# Fitting an antibody to a bacterial DUF4258 protein

How can one binder satisfy a surface that mixes aromatic rings and aliphatic side chains with acids, amides and histidines? Covering the nonpolar parts is generally favorable, but polar groups buried along with them need partners to replace their water. This is the problem that a largely helical face of a bacterial DUF4258 domain-containing protein poses for an antibody Fv.

Target sequence: MINHILSLIDNNEYYITQHAHIEMYEELYTIEDVILGIKNGEIIEQYPEHKRGPCCLISGKTNKNRPIHIVTTTTQEKLIIITVYEPTKPKWISPTKRG

Starting antibody: VH: QVQLVQSGAEVRKPGASVTVSCKTSGYTFDDYLLVWVRQAPGQGLEWMGVIALEDGKAYFAQKFKGRVTLTRDTSTSTVFMELSSLRSDDTAIYYCARDDNSGALLSIFRSLGFWGQGTLVTVSS VL: DIVMTQSPLSLPVTPGEAASISCRSSQSLLYTNGNNLLDWYLQKPGQSPQLLIYLASKQGTGVPHRFSGSGSGTEFTLKISRVEAEDVGVYYCMQSLSPRTFGQGTKVEIK

Predicted complex (target, then binder):
Amino acid sequence: MINHILSLIDNNEYYITQHAHIEMYEELYTIEDVILGIKNGEIIEQYPEHKRGPCCLISGKTNKNRPIHIVTTTTQEKLIIITVYEPTKPKWISPTKRG
Amino acid sequence: QVQLVQSGAEVRKPGASVTVSCKTSGYTFDDYLLVWVRQAPGQGLEWMGVIALEDGKAYFAQKFKGRVTLTRDTSTSTVFMELSSLRSDDTAIYYCARDDNSGALLSIFRSLGFWGQGTLVTVSS
Amino acid sequence: DIVMTQSPLSLPVTPGEAASISCRSSQSLLYTNGNNLLDWYLQKPGQSPQLLIYLASKQGTGVPHRFSGSGSGTEFTLKISRVEAEDVGVYYCMQSLSPRTFGQGTKVEIK
């Protein structure tokens, strides 16, 4: 799963939804932050019943060591980045653990 | 072909509000973000904000937060920009532009390739 | 916010001469795949802005080859190899790495 995601990233085979674009503005993440977060991150949740097909939550970090969560599709020929946010309390007591 | 056609010039007094419309044609309305940029007389271009037309979510530059509202009417392919509590320094030409990915496969290359004709808003006492 | 600084702000030219406009950003615009997220726009008198150059060096659709862009990181240049009368107007650089910001503009006019 993660190797497929990383392969799509390396081949520039990804899209960012309109929703995720607005979230990047709100959270002050660049596209570089998102890509690095995926590359250095780990899958911490899976959502097999999502509307866009199977997707997962990746927890990673930016160059400035900010935590970043990325929800992306897992099985499509293109990687669709659906949601991007910074995990914060109380919903997340750490970047990998829900509160 | 892609067209963005804006509403006509407006004159307002300080403290009032104004709405500028941007009607799109020649493409699928909700496939792209739409941005707003203004230009005061003799001045440069200033980014105001962006709206996602798929769900209506918007982001505004800090200078305009609390005074600007972006909405859309999908049935008429039209975006509306409302600026409230007008001041004389809000006198400007207001542009809408399509936020598109010129010449690239991926959405990371976002350029403003299509612009409306501009709408002059004059705020005077 | 990423600050974009252009120079010169006014550039009188003689038709047939070359012209050069500089744009500096307060932080690097270089994306990890080697692309710079920097556009150039021309606003001719009485018109809306039009895209000239994207990704620092790539020409927009229908843009004459006399326009070229170069640079990387924080330093960018737009060149017009032989200025024509129709090239008058205000030139803006814009970054798209974060919420967009424009340079102040460079007014090109025939002297």
């Amino acid at each position: 799963m993660i190797n497929h995601i990383l392969s799509l990233i390396d081949n520039n085979e990804y899209y960012i939804t309109q929703h995720a674009h607005i979230e990047m503005y709100e959270e002050l993440y660049t596209i570089e932050d998102v890509i690095l977060g995926i590359k250095n991150g780990e899958i911490i949740e899976q959502y097999p019943e999502h509307k866009r097909g199977p997707c997962c939550l990746i927890s990673g970090k930016t160059n400035k060591n900010r935590p970043i969560h990325i929800v992306t599709t897992t099985t499509q020929e293109k990687l669709i980045i659906i949601t991007v946010y910074e995990p914060t309390k109380p919903k997340w007591i750490s970047p990998t653990k829900r509160g | 072909q892609v067209q963005l056609v804006q509403s006509g010039a407006e004159v307002r007094k300080p403290g009032a509000s104004v709405t500028v419309s941007c009607k799109t044609s020649g493409y699928t309305f909700d496939d792209y973000l739409l941005v707003w940029v203004r230009q005061a007389p003799g001045q440069g271009l200033e980014w105001m904000g962006v709206i996602a037309l798929e769900d209506g979510k918007a982001y505004f530059a800090q200078k305009f937060k609390g005074r600007v509202t972006l909405t859309r009417d999908t049935s008429t392919s039209t975006v509306f920009m409302e600026l409230s509590s007008l001041r004389s320094d809000d006198t400007a030409i207001y542009y809408c532009a399509r936020d598109d990915n010129s010449g690239a496969l991926l959405s990371i290359f976002r350029s403003l390739g299509f612009w409306g004709q501009g709408t002059l808003v004059t705020v005077s006492s | 916010d990423i600050v974009m600084t252009q120079s010169p702000l006014s550039l009188p030219v003689t038709p047939g001469e070359a012209a050069s406009i500089s744009c500096r950003s307060s932080q690097s615009l270089l994306y990890t795949n080697g692309n710079n997220l920097l556009d150039w726009y021309l606003q001719k008198p009485g018109q809306s802005p039009q895209l000239l150059i994207y990704l620092a060096s790539k020409q927009g659709t229908g843009v004459p080859h006399r326009f070229s862009g170069s640079g990387s990181g924080t330093e960018f240049t737009l060149k017009i190899s032989r200025v024509e009368a129709e090239d008058v107007g205000v030139y803006y650089c814009m970054q798209s790495l974060s919420p967009r910001t424009f340079g102040q503009g460079t007014k090109v006019e025939i002297k």

All structures and effects here come from computation, not experiment. H: and L: mark the antibody's heavy and light chains, each numbered sequentially, and residues without a prefix belong to the target. Each variant is built on and compared with the working design, the best so far.

## Variant 1

What does L:L97Y do in CDR-L3?

Predicted binding is unchanged. Tyrosine keeps leucine's packing against Thr30 and hydrogen-bonds to Glu32, while H:Arg110 loses its bond to His21. Gains and losses may cancel, and leucine stays.

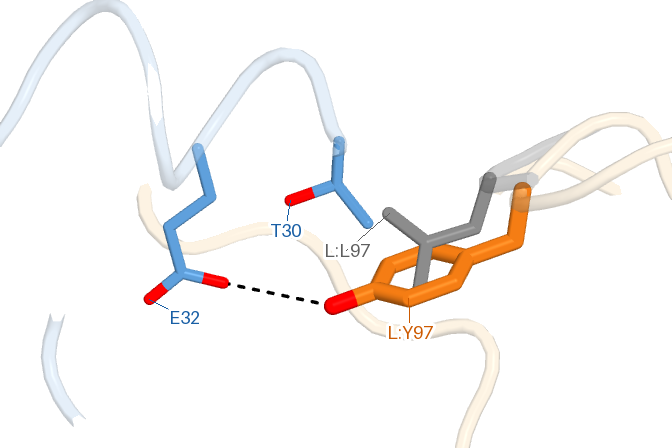
L:L97Y beside target Thr30 and Glu32, with the old side chain gray, the new one orange and target residues blue. Here and below, any dashes link polar atoms that lie close in one sampled model; some don't hold up in repeat predictions, and the text doesn't count them.

## Variant 2

How does H:L53T/L:T32S, in CDR-H2 and CDR-L1, fare?

It is expected to enhance affinity and becomes the working design. H:Thr53 keeps leucine's backbone hydrogen bond to Gln18. Where L:Thr32 only rested against Glu32, serine bonds to that acid through both backbone and side chain, and L:Asn33 gains a bond to Asn12. Better polar pairing may help, though neither substitution is tested alone.

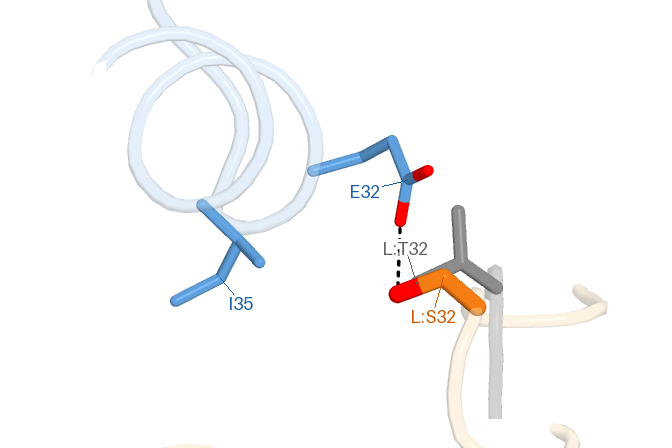
L:T32S with target Glu32 and Ile35.

## Variant 3

What follows from H:G103E/L:R100P, in the two CDR3 loops?

Predicted binding is improved, and both are kept. H:Gly103 had no stable contact, whereas glutamate lies against Tyr15 and Ile80 and forms a salt bridge with Arg52, which H:Glu54 releases. L:Pro100 replaces arginine's hydrogen bond to Tyr25 with packing. Either new nonpolar contact could contribute.

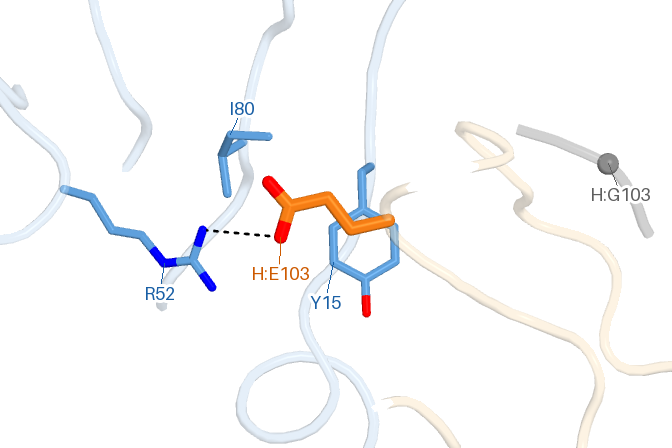
H:G103E with target Tyr15, Arg52 and Ile80, the old binder overlaid on the new pose.

## Variant 4

How does CDR-H2 respond to H:E54N/H:K57W?

Predicted binding is greatly reduced, and no reliable pose emerges. H:Glu54 had bonded to Gln18 through its backbone, while H:Lys57 touched Ile22 and paired with Glu26. Lost charges or tryptophan's bulk could be responsible, and the pair is discarded.

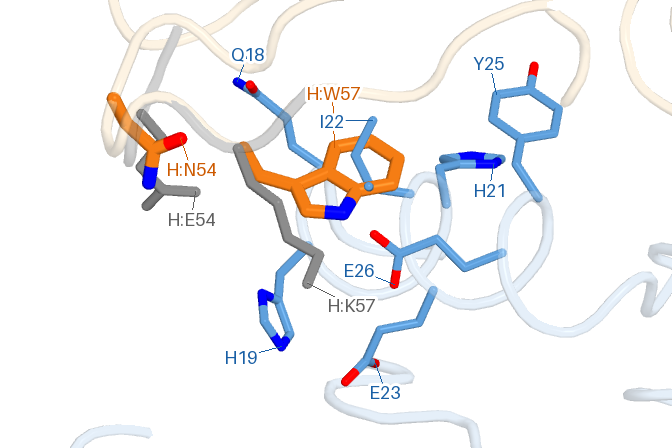
H:E54N/H:K57W, overlaid on the earlier design's pose, near target Gln18, His19, Ile22 and Glu26.

## Variant 5

What is the effect of L:N33Y in CDR-L1?

This substitution is expected to reduce affinity. Tyrosine still touches Asn12 but loses asparagine's hydrogen bond, suggesting that a compact amide suits this polar partner better. H:Glu54 also takes Arg52 back from H:Glu103. Asparagine stays.

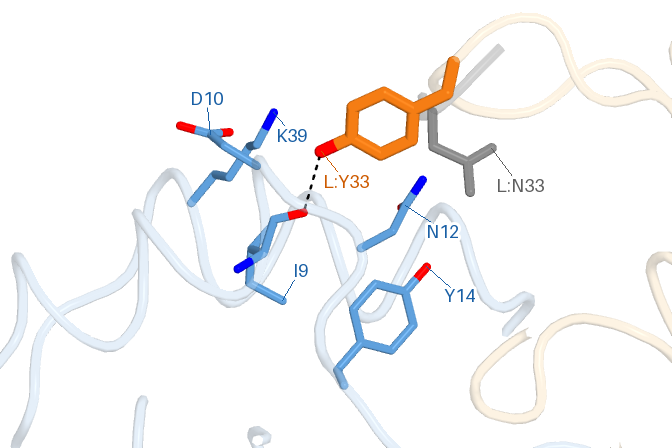
L:N33Y among target Ile9, Asp10, Asn12, Tyr14 and Lys39.

## Variant 6

What happens next door with L:S32E?

Predicted binding is about the same, so serine remains. The new glutamate gives up both bonds to the target's Glu32 and sits near the like-charged Asp10. New contacts from H:Asn101 to Tyr15 and H:Trp47 to Tyr25 may compensate; serine's bonds appear dispensable here.

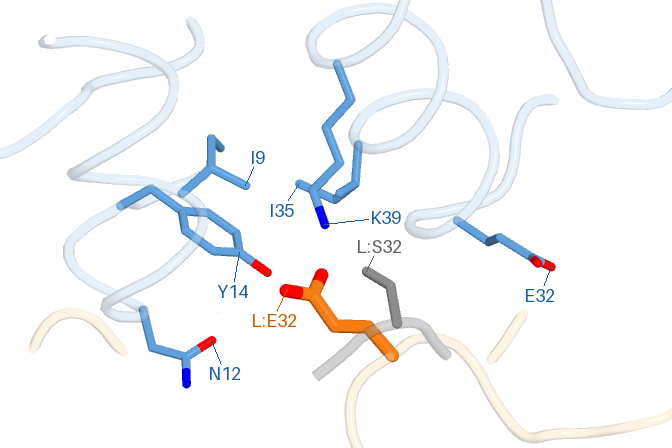
L:S32E near target Asn12, Tyr14, Glu32 and Ile35.

## Variant 7

How does H:D30H/H:E103Y, in CDR-H1 and CDR-H3, compare?

Little change in affinity is expected, and neither is adopted. H:His30 preserves aspartate's bond to Gln18, which uses the backbone. H:Tyr103 only grazes Ile16, giving up glutamate's packing and its Arg52 salt bridge. Added packing elsewhere on Ile22, His19 and Tyr25 may offset this, so the bridge does not seem essential.

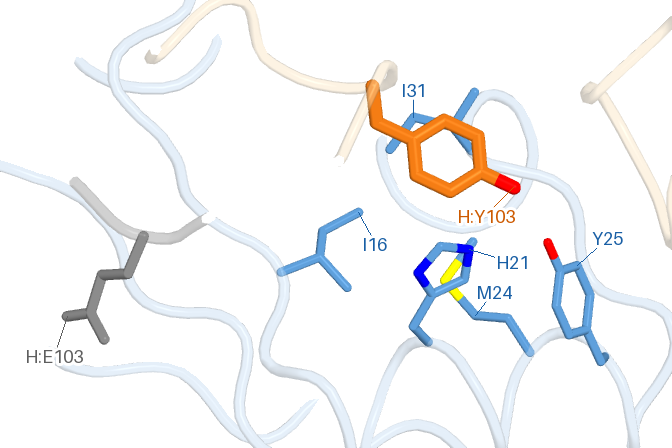
H:E103Y near target Ile16, His21 and Tyr25, the old binder overlaid on the new pose.

## Variant 8

What does H:D31I/H:L33E do in CDR-H1?

Predicted binding is reduced, and the pair is dropped. H:Ile31, like aspartate, hardly reaches Gln18. H:Glu33 retains leucine's packing on Gln18 and His21 and adds a hydrogen bond to His21. Burying a charge may cost more than that bond returns, although polar contacts to Arg52, Tyr25 and Glu32 also shift or vanish.

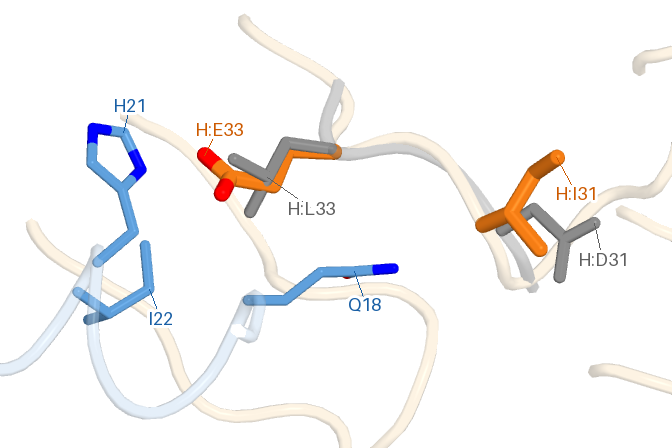
H:D31I/H:L33E beside target Gln18, His21 and Ile22.

## Variant 9

What comes of H:Y32F/H:D55K/H:S107D, one in each heavy-chain CDR?

They leave predicted binding unchanged and are not kept. H:Phe32 skims Gln18 as tyrosine did. H:Lys55 exchanges a faint His19 contact for proximity to the like-charged Lys51, and H:Asp107 loses serine's light touch on Tyr15. All three original contacts were marginal, which may explain the tolerance.

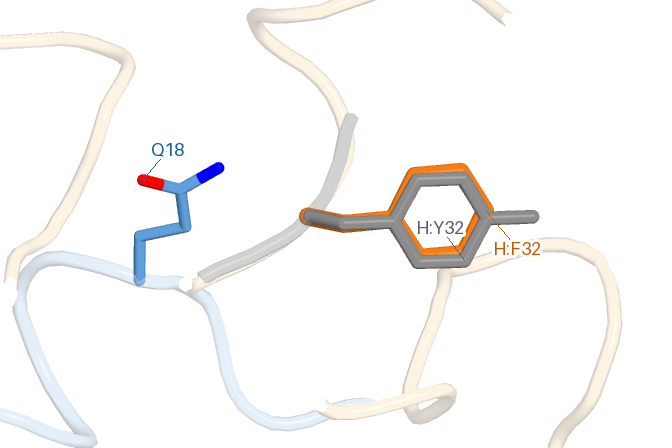
H:Y32F beside target Gln18.

## Variant 10

How does H:N101Y in CDR-H3 fare?

Predicted binding is improved, giving a new working design. Asparagine bonded to His21 and the Ile16 backbone. Tyrosine gives up the first bond, keeps the second and packs against Tyr15 and Ile16. Its ring probably helps by covering nonpolar surface while still satisfying the target's backbone.

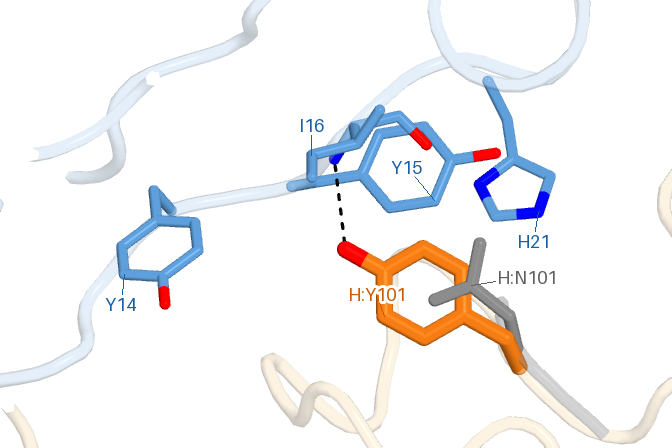
H:N101Y with target Tyr14, Tyr15, Ile16 and His21.

## Variant 11

What about the neighboring H:S102G?

It is expected to reduce affinity, so serine stays. Serine only brushes Tyr15, and glycine makes no lasting contact, but H:Tyr101 and H:Glu103 both lose their packing on that ring. Glycine's flexibility may loosen the loop that positions them.

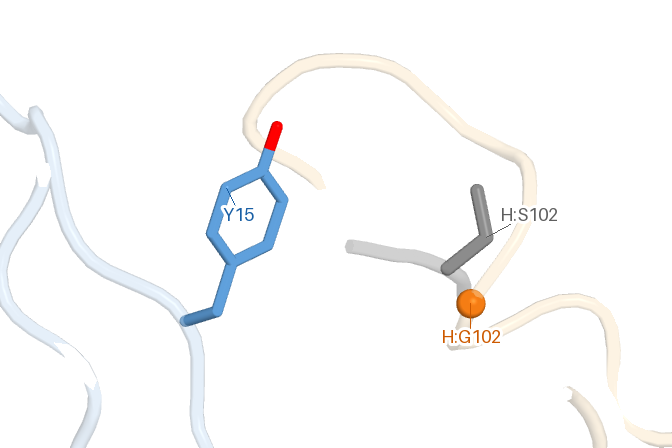
H:S102G beside target Tyr15.

## Variant 12

What results from H:T53P/H:R110G, in CDR-H2 and CDR-H3?

Predicted binding is sharply reduced, with no trustworthy pose, and both are rejected. H:Thr53 had a backbone bond to Gln18, and proline has no amide hydrogen to donate. H:Arg110 packed on and bonded to His21, which glycine has no side chain to do. Either loss could be decisive.

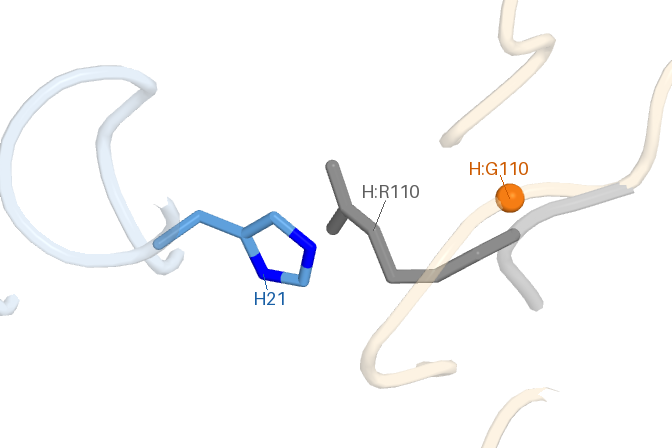
H:R110G near target His21, with the variant overlaid on the earlier design's pose.

## Variant 13

What does H:Y59T change in CDR-H2?

Predicted binding is reduced, and tyrosine is retained. Threonine touches the same Ile22, Tyr25 and Glu26, so the contacts alone do not explain the result. The smaller side chain may cover them less fully.

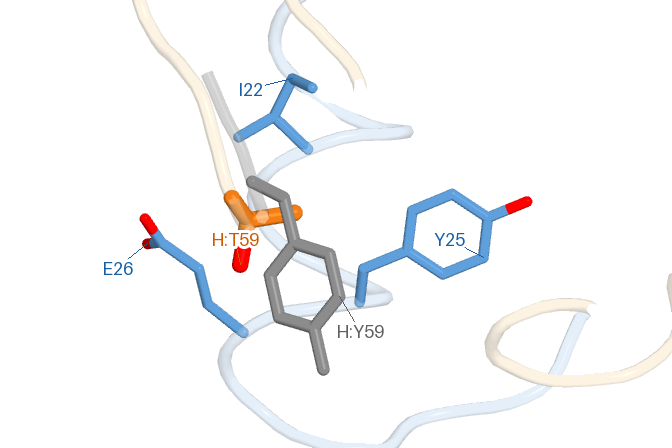
H:Y59T against target Ile22, Tyr25 and Glu26.

## Variant 14

How does H:E103Y/L:S32K/L:P100V, in CDR-H3, CDR-L1 and CDR-L3, perform?

It is expected to reduce affinity greatly and is set aside. H:Tyr103 leaves glutamate's place on Tyr15 for Ile16, Thr17 and Arg52, bonding to the last. L:Lys32 loses serine's bonds to Glu32 and only grazes Asn12 and Tyr14, while L:Val100 loses proline's Tyr25 contact. L:Asn33 also stops bonding to Asn12. Since H:E103Y was tolerated in variant 7, the light-chain changes are plausible causes, though the background now differs.

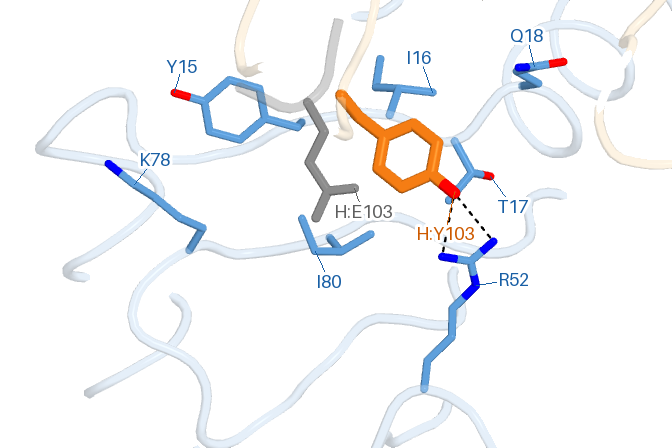
H:E103Y among target Tyr15, Ile16, Thr17 and Arg52.

## Variant 15

What is the effect of H:I108S/L:L37Y, in CDR-H3 and CDR-L1?

Predicted binding is reduced, so neither is carried forward. H:Ile108 packed on Tyr14 and L:Leu37 lightly touched Ile31, but neither replacement holds a contact. Less nonpolar coverage is a possible explanation.

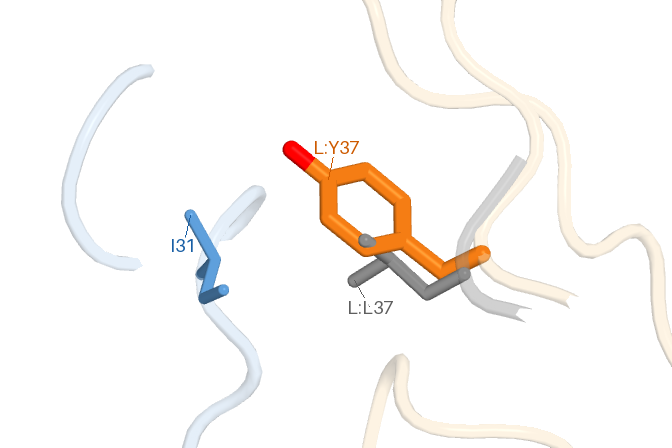
L:L37Y near target Ile31.

## Variant 16

How does L:Y31T/L:S98G/L:P99I, in CDR-L1 and CDR-L3, compare?

The trio is expected to enhance affinity and is adopted. L:Thr31 keeps tyrosine's contact with Ile35 but releases Ile31 and Glu32. L:Gly98, like serine, only skims the surface, and L:Ile99 takes over proline's packing on Tyr25. L:Asn33 now reaches Ile35 and bonds to the Ile9 backbone. Removing a bulky ring may let CDR-L1 settle closer, but the substitutions cannot be credited separately.

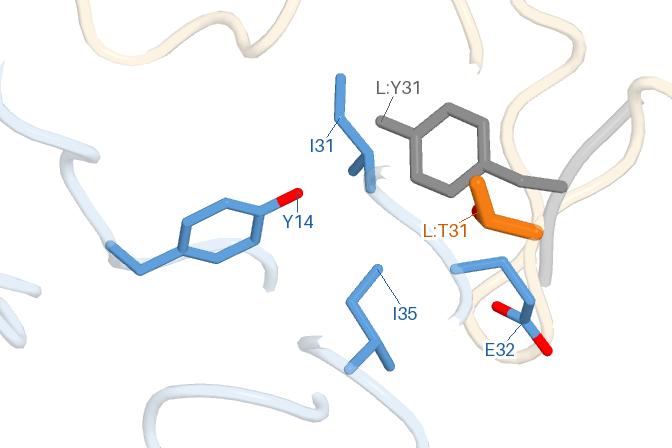
L:Y31T with target Tyr14, Ile31, Glu32 and Ile35.

## What this target wants

The best design combines variants 2, 3, 10 and 16. Its predicted binding is greatly improved over the start, and its interface is modelled with confidence.

Final antibody: VH: QVQLVQSGAEVRKPGASVTVSCKTSGYTFDDYLLVWVRQAPGQGLEWMGVIATEDGKAYFAQKFKGRVTLTRDTSTSTVFMELSSLRSDDTAIYYCARDDYSEALLSIFRSLGFWGQGTLVTVSS VL: DIVMTQSPLSLPVTPGEAASISCRSSQSLLTSNGNNLLDWYLQKPGQSPQLLIYLASKQGTGVPHRFSGSGSGTEFTLKISRVEAEDVGVYYCMQSLGIPTFGQGTKVEIK

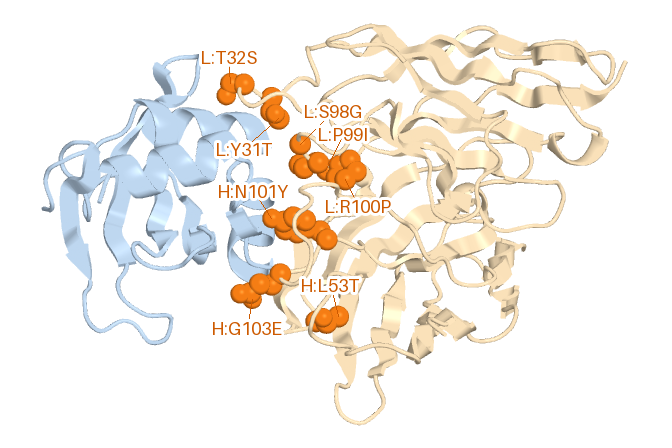
The final complex, with the target pale blue, the binder pale orange and side chains that differ from the start as orange spheres.

The predictions favor nonpolar coverage anchored by hydrogen bonds. Tyr15 and Ile16 suit an aromatic ring that also bonds to the backbone, as H:Tyr101 does, with H:Ser102 beside it. Tyr25 is covered by aromatic H:Tyr59 and nonpolar H:Val50, L:Ile99 and L:Pro100. Gln18 is held by the backbones of H:Asp30, H:Thr53 and H:Glu54, while His21 meets hydrophobic H:Leu33 and the long hydrogen-bond donor H:Arg110.

In CDR-L1, the favored side chains are compact and polar: L:Thr31, L:Ser32 and especially L:Asn33, facing Asn12. The bonds from L:Ser32 to Glu32 and from H:Glu103 to Arg52 appear replaceable.

The predictions disfavor glycine at H:102, threonine at H:59 and tyrosine at L:33. Evidence from combined substitutions also cautions against a charge at H:33, proline at H:53, bulk at H:57, shrinking H:Ile108 or H:Arg110, and changing L:Ser32 and L:Pro100 together.